# Fitting a minibinder to a maleylpyruvate isomerase family enzyme

A leucine with arginines on either side marks the binding site on this target, a mycothiol-dependent enzyme of the maleylpyruvate isomerase family from Serinicoccus. It belongs to a hydrophobic strip along a helix, near a loop of proline and glycine. The binder is a helical protein of 63 residues. All structures and outcomes here are computed predictions, not measurements.

Target sequence: MPRPDDEIRAMTTEQRRDTAALLESLSPEQWGQPSGCEGWTIHQLVAHLTLPYTSRLTRVVREVLRARGSFDRAADRMARADARTHTPQELVVILRRNLDHPWSPPGGGPAGALSHDVIHSYDLTDPLGVPPVVTAARATTVLEAFRRPHLKGFGVDLSTTRFEATDADLAVGAEAAVAQQVVTAPLLDLVPLTTGRRLGTDGAGPATVGG

Starting binder: SVEEQWKQLLDLVLEAKKKHPGKTLEEILFMFEPQIIILFLKSSDYDEFSGKMKEVFEEFDKN

At the start, the binder's second helix lays Leu29, Phe30, Ile36, Ile37, Phe40 and Leu41 along target Leu57, Val61 and Leu65. From its third helix, Tyr46 meets target Phe71, Pro105 and Pro106, while Ser50 hydrogen-bonds to the target backbone. Binder Glu33 and Asp61 form salt bridges with target Arg62 and Arg68, respectively. Each mutant is compared with the parent sequence, the best design so far.

## Mutant 1: E26D/L41M/D45H/Y46E

With E26D/L41M/D45H/Y46E, predicted affinity falls sharply, and the parent sequence stays. No reliable binding arrangement emerges. Replacing binder Tyr46 with glutamate would bring a charge against the rings of target Phe71, Pro105 and Pro106. That is a plausible cause, though it cannot be separated from the other edits.

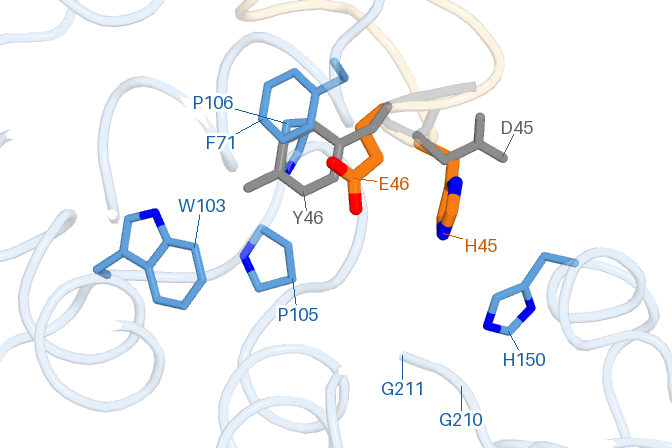
Y46E and D45H near target Phe71, Pro105 and Pro106, with old side chains gray, new ones orange and target residues blue. These views use one predicted model apiece and draw its polar contacts as dashes; the description keeps to bonds found in a majority of the models.

## Mutant 2: F40L

F40L ranks far higher and becomes the parent sequence. On the binder's second helix, Phe40 presses against target Leu57, Val61 and Pro106, whereas leucine only grazes these and Val60. Elsewhere, binder Glu26 gains contact with target Arg66 and binder Phe57 with target Gly69, while binder Met53 loses its packing against target Leu65. The smaller side chain may let the helices settle better.

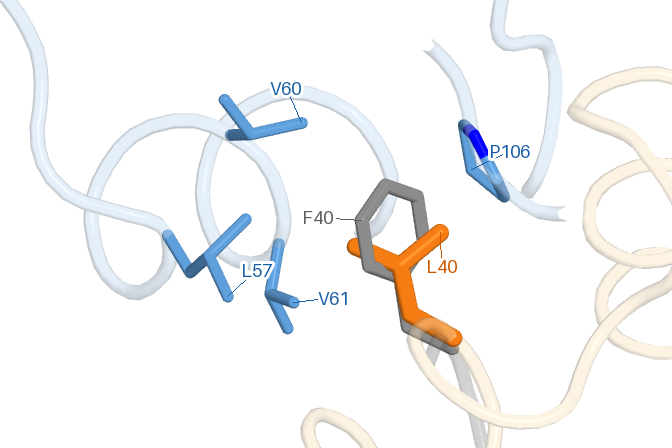
F40L among target Leu57, Val60, Val61 and Pro106.

## Mutant 3: E26V/F30K/E33P/S43Q

E26V/F30K/E33P/S43Q is computed to be strongly unfavorable and is dropped. Its placement is uncertain. The edits remove the acids that pair with target Arg66 and Arg62, and put a lysine where the binder's phenylalanine meets target Arg62 and Leu65. Charge repulsion may contribute, as may proline's disruption of the second helix.

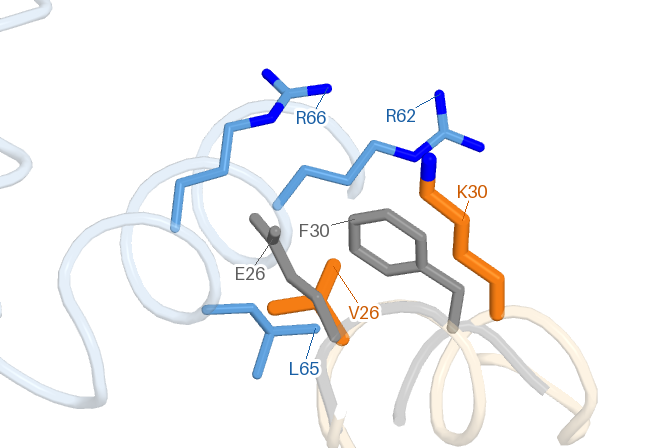
E26V and F30K, overlaid on the parent's pose, beside target Arg62, Leu65 and Arg66.

## Mutant 4: F30L/L40I/D45E

Predicted affinity is much lower for F30L/L40I/D45E, so the parent sequence stands. Binder Leu30 keeps the contacts with target Arg62 and Leu65, but Ile40 now meets target Phe71, and loop residue Glu45 leaves target Gly211. Packing also shifts elsewhere, with binder Phe49 exchanging target Val64 for Phe71. Isoleucine branches closer to the backbone than leucine and may seat the binder differently, although its effect is not isolated.

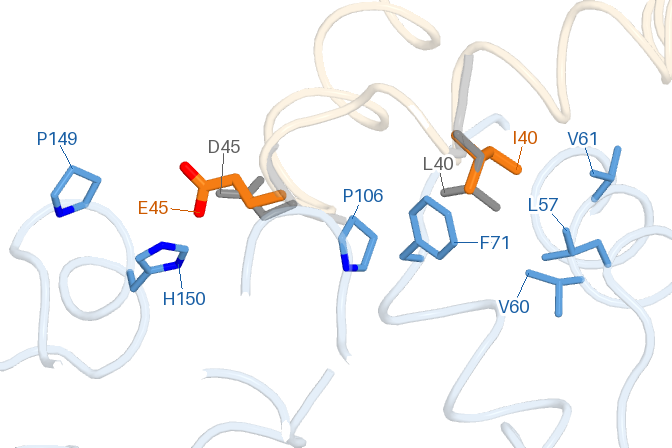
L40I and D45E with target Val60, Phe71, Pro106 and Pro149.

## Mutant 5: I37V/L40E/D45T

I37V/L40E/D45T ranks far lower and is set aside. The prediction finds no dependable complex. Glutamate at binder position 40 would face target Leu57, Val60, Val61 and Pro106, whose nonpolar side chains cannot compensate a buried charge. This is the likeliest liability among the edits.

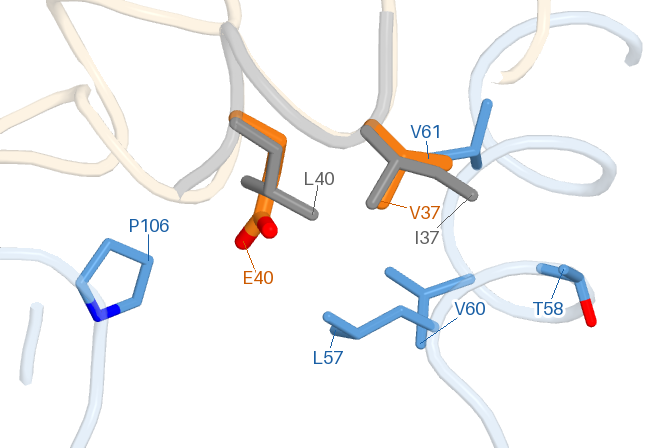
L40E and I37V, superimposed on the parent's pose, near target Leu57, Val60 and Val61.

## Mutant 6: Y46W/F49A/S50I

Y46W/F49A/S50I makes predicted affinity fall steeply and is not kept. Without a trustworthy pose, only the old contacts of the binder's third helix offer clues. Ala49 lacks the ring that covers target Val64, and Ile50 lacks the hydroxyl for bonding to the backbone of target Gly69 and Phe71. Binder Trp46 may also be too bulky.

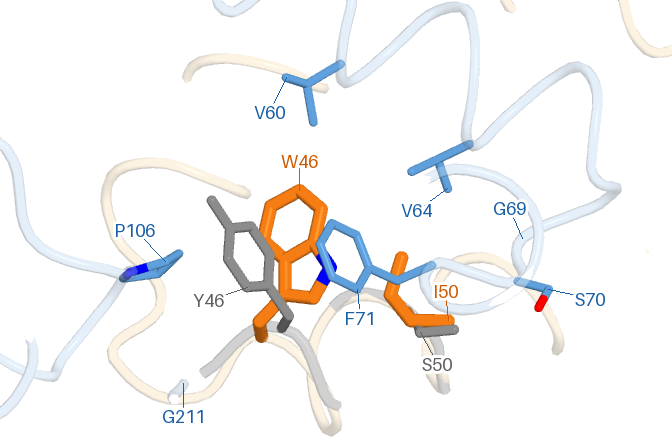
Y46W and S50I, placed on the parent's pose, near target Gly69, Phe71 and Pro106.

## Mutant 7: I37V

I37V alone leaves predicted affinity essentially unchanged, and the parent sequence is retained. Valine touches target Leu57, Thr58 and Val61 just as isoleucine does, so the extra carbon seems dispensable. This points to the other edits as the source of the loss in mutant 5.

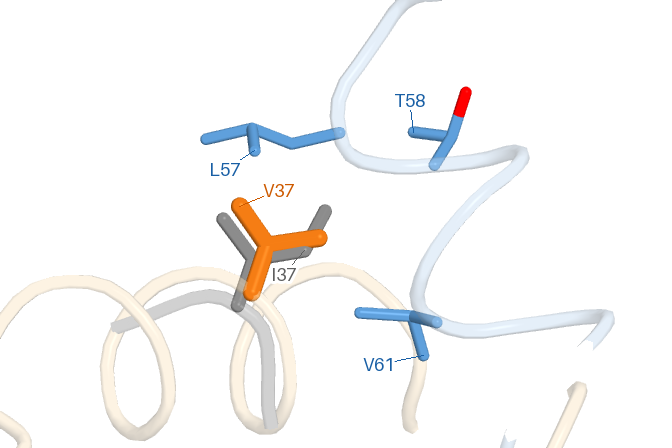
I37V against target Leu57, Thr58 and Val61.

## Mutant 8: Q5N/Y46P/S50A/F57R

The combination Q5N/Y46P/S50A/F57R is computed to be highly unfavorable and is discarded. No clear pose results. The binder gives up both the Tyr46 ring and the Ser50 hydroxyl, and its new Arg57 would approach target Leu65 and the like-charged Arg68. Any of these could matter. Binder Gln5, in the first helix, has no lasting target contact to lose.

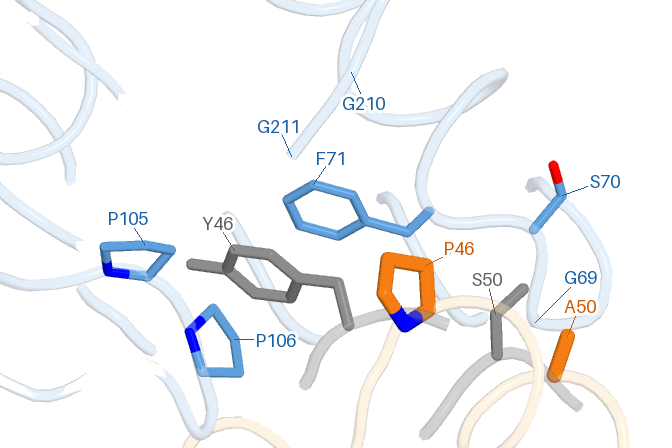
Y46P and S50A with target Gly69, Ser70, Phe71 and Pro106.

## Mutant 9: S44K

S44K ranks about level with the parent sequence, which stays. In the binder's loop, serine brushes target Pro106 and Gly107, and lysine adds only glancing contact with target Gly108 and His150. The position appears peripheral enough to accommodate a long, charged side chain.

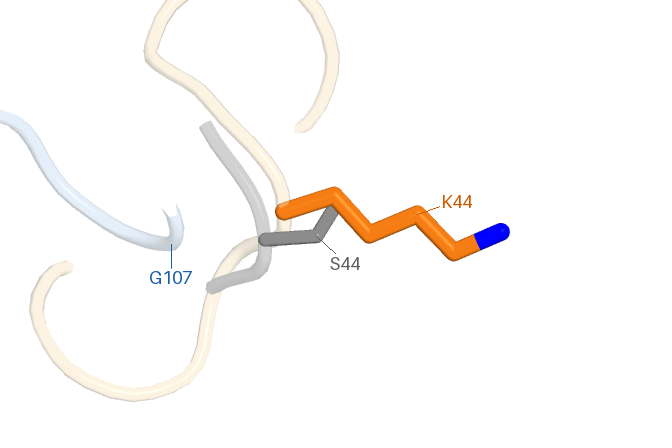
S44K beside target Gly107.

## Mutant 10: E26Y/E33T/D45E

For E26Y/E33T/D45E, predicted affinity is lower, and the edits are dropped. Binder Tyr26 lies against target Arg62, Leu65 and Arg66, Thr33 still touches target Thr58, and Glu45 pairs with target Lys152. However, the salt bridges to target Arg62 and Arg66 disappear, and the new contacts apparently fail to make up for them.

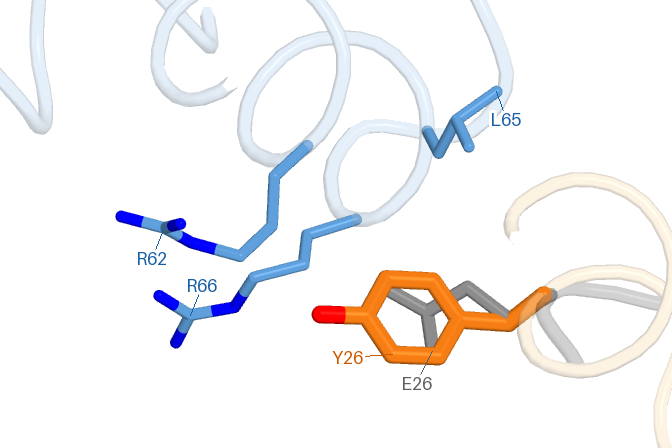
E26Y alongside target Arg62, Leu65 and Arg66.

## Mutant 11: L12A/F30L/I37V

Predicted affinity rises with L12A/F30L/I37V, and all three edits enter the parent sequence. Binder Leu30 still meets target Arg62 and Leu65, and Val37 still meets target Leu57, Thr58 and Val61. Position 12, in the first helix, has no steady target contact before or after, and binder Glu26 loosens from target Arg66. These contacts do not explain the gain.

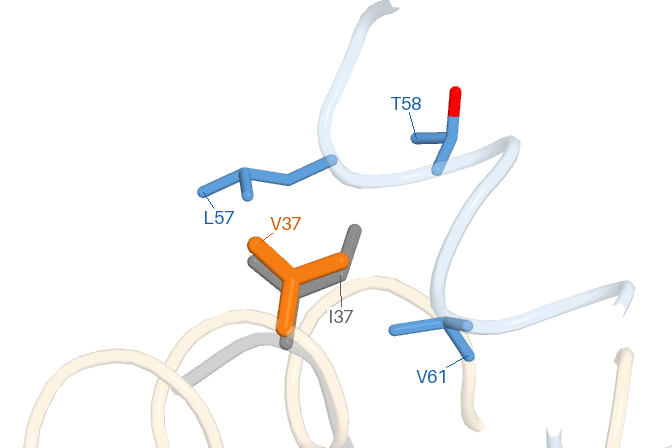
I37V next to target Leu57, Thr58 and Val61.

## Mutant 12: L29M/S44Y/Y46I/K54Y

L29M/S44Y/Y46I/K54Y ranks much lower, leaving the parent sequence in place. Binder Met29 and Ile46 keep their predecessors' partners, and Tyr44 gains a backbone hydrogen bond to target Gly107. Binder Tyr54, however, loses lysine's contact with target Gly69 and Ser70. Binder Phe49 also leaves target Val64, and Ser50 loses its bond to target Phe71, suggesting a poorly seated third helix.

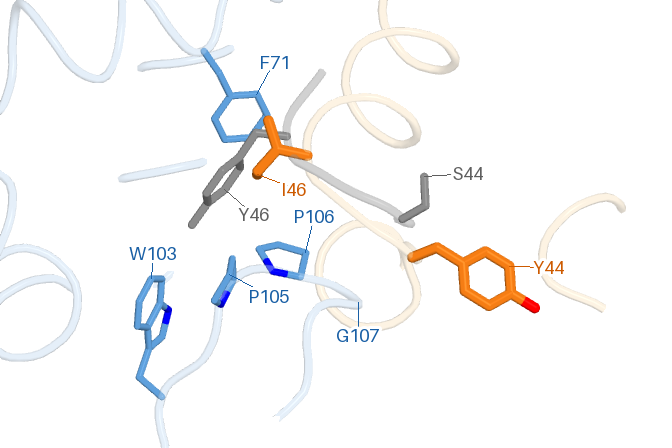
Y46I and S44Y near target Phe71, Pro106 and Gly107.

## Mutant 13: E3D/L25Q/E26L/S43A

E3D/L25Q/E26L/S43A is computed to be favorable and becomes the parent sequence. On the binder's second helix, Gln25 hydrogen-bonds to target Arg68, where leucine had no steady contact. Leu26 rests against target Leu65 and Arg66, replacing a glutamate that only skimmed Arg66. Binder Ile36 also gains target Leu65, while Leu30 loses target Arg62. Binder Ala43 gives up a backbone hydrogen bond to target Gly107, and position 3 remains out of steady contact. The new interactions at 25 and 26 plausibly outweigh the losses, but no edit is tested alone.

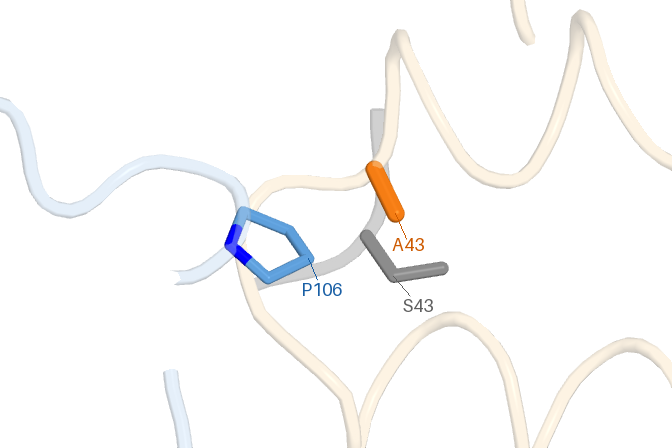
S43A beside target Pro106.

## Mutant 14: M53E

With M53E, predicted affinity falls a long way, so methionine stays. This residue of the binder's third helix only lightly touches target Val64, Leu65 and Gly69, yet the mutant has no convincing pose. Glutamate probably carries charge into a nonpolar space, disturbing either the interface or the binder's own core. Light contact does not make a position free to vary.

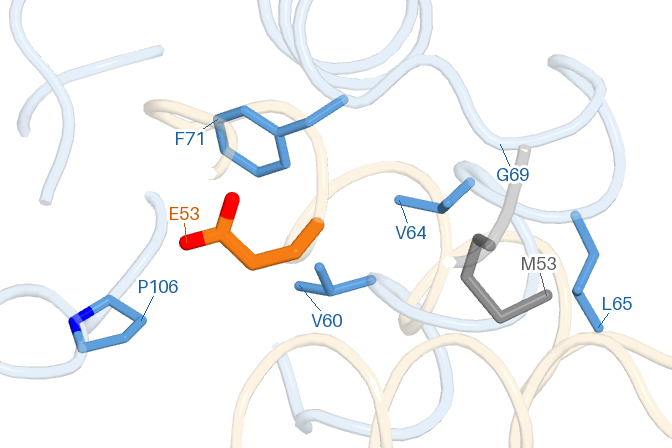
M53E, overlaid on the parent's pose, near target Val64, Leu65 and Gly69.

## Mutant 15: E33T/I36T/V37H

Predicted affinity is far lower for E33T/I36T/V37H, and the parent sequence holds. Binder Thr33 touches target Thr58 and Val61 but loses the salt bridge to Arg62. Binder Thr36 retains only target Val61, and His37 only target Leu57. Despite some added packing from binder Leu30 and Met53, the lost charge pair and a more polar second helix probably account for the decline.

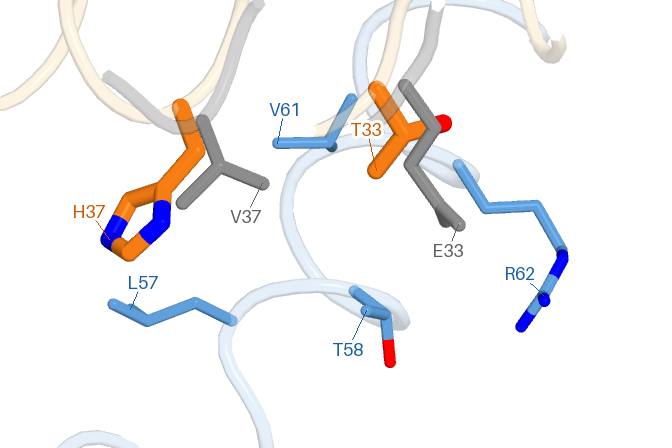
E33T and V37H facing target Leu57, Thr58, Val61 and Arg62.

## What the target asks of a binder

The best design is mutant 13, which ranks far higher than the start and has a confidently predicted interface. It carries E3D/L12A/L25Q/E26L/F30L/I37V/F40L/S43A.

Final binder: SVDEQWKQLLDAVLEAKKKHPGKTQLEILLMFEPQIVILLLKASDYDEFSGKMKEVFEEFDKN

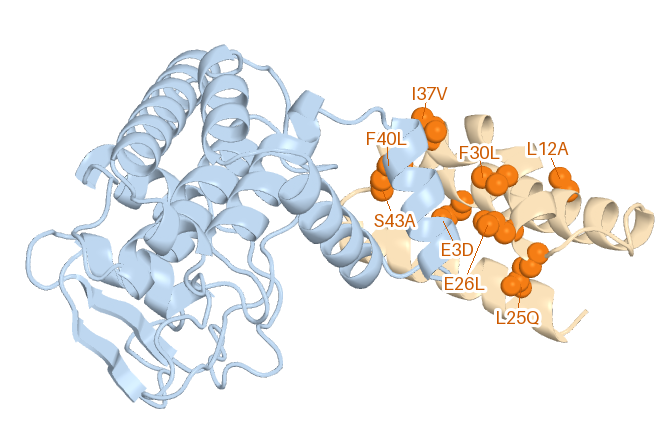
The final complex, with the target pale blue, the binder pale orange and side chains that differ from the start as orange spheres.

The predictions favor moderately sized aliphatic side chains along the target's strip from Leu57 to Leu65, supplied by binder Leu26, Leu29, Leu30, Ile36, Val37, Leu40 and Leu41. The clearest preference is for leucine over phenylalanine at 40, while 37 accepts valine or isoleucine. Around this strip, the favored design offers polar partners: Glu33 for target Arg62, and Gln25 and Asp61 for target Arg68.

On the binder's third helix, the predictions favor keeping aromatic rings: Tyr46 against target Phe71 and Pro106, Phe49 against target Val64, and Phe57 against target Leu65 and Arg68. Binder Ser50 supplies a small hydrogen-bonding group for the target backbone, and Lys54 lies along target Gly69 and Ser70. Evidence for these positions comes from combined edits, so their individual weights remain uncertain.

The predictions most directly disfavor glutamate at binder position 53. Combined edits also argue against acids at 40 and 46, positive charges facing the target's arginines, proline in the contacting helices, and loss of the Glu33 salt bridge.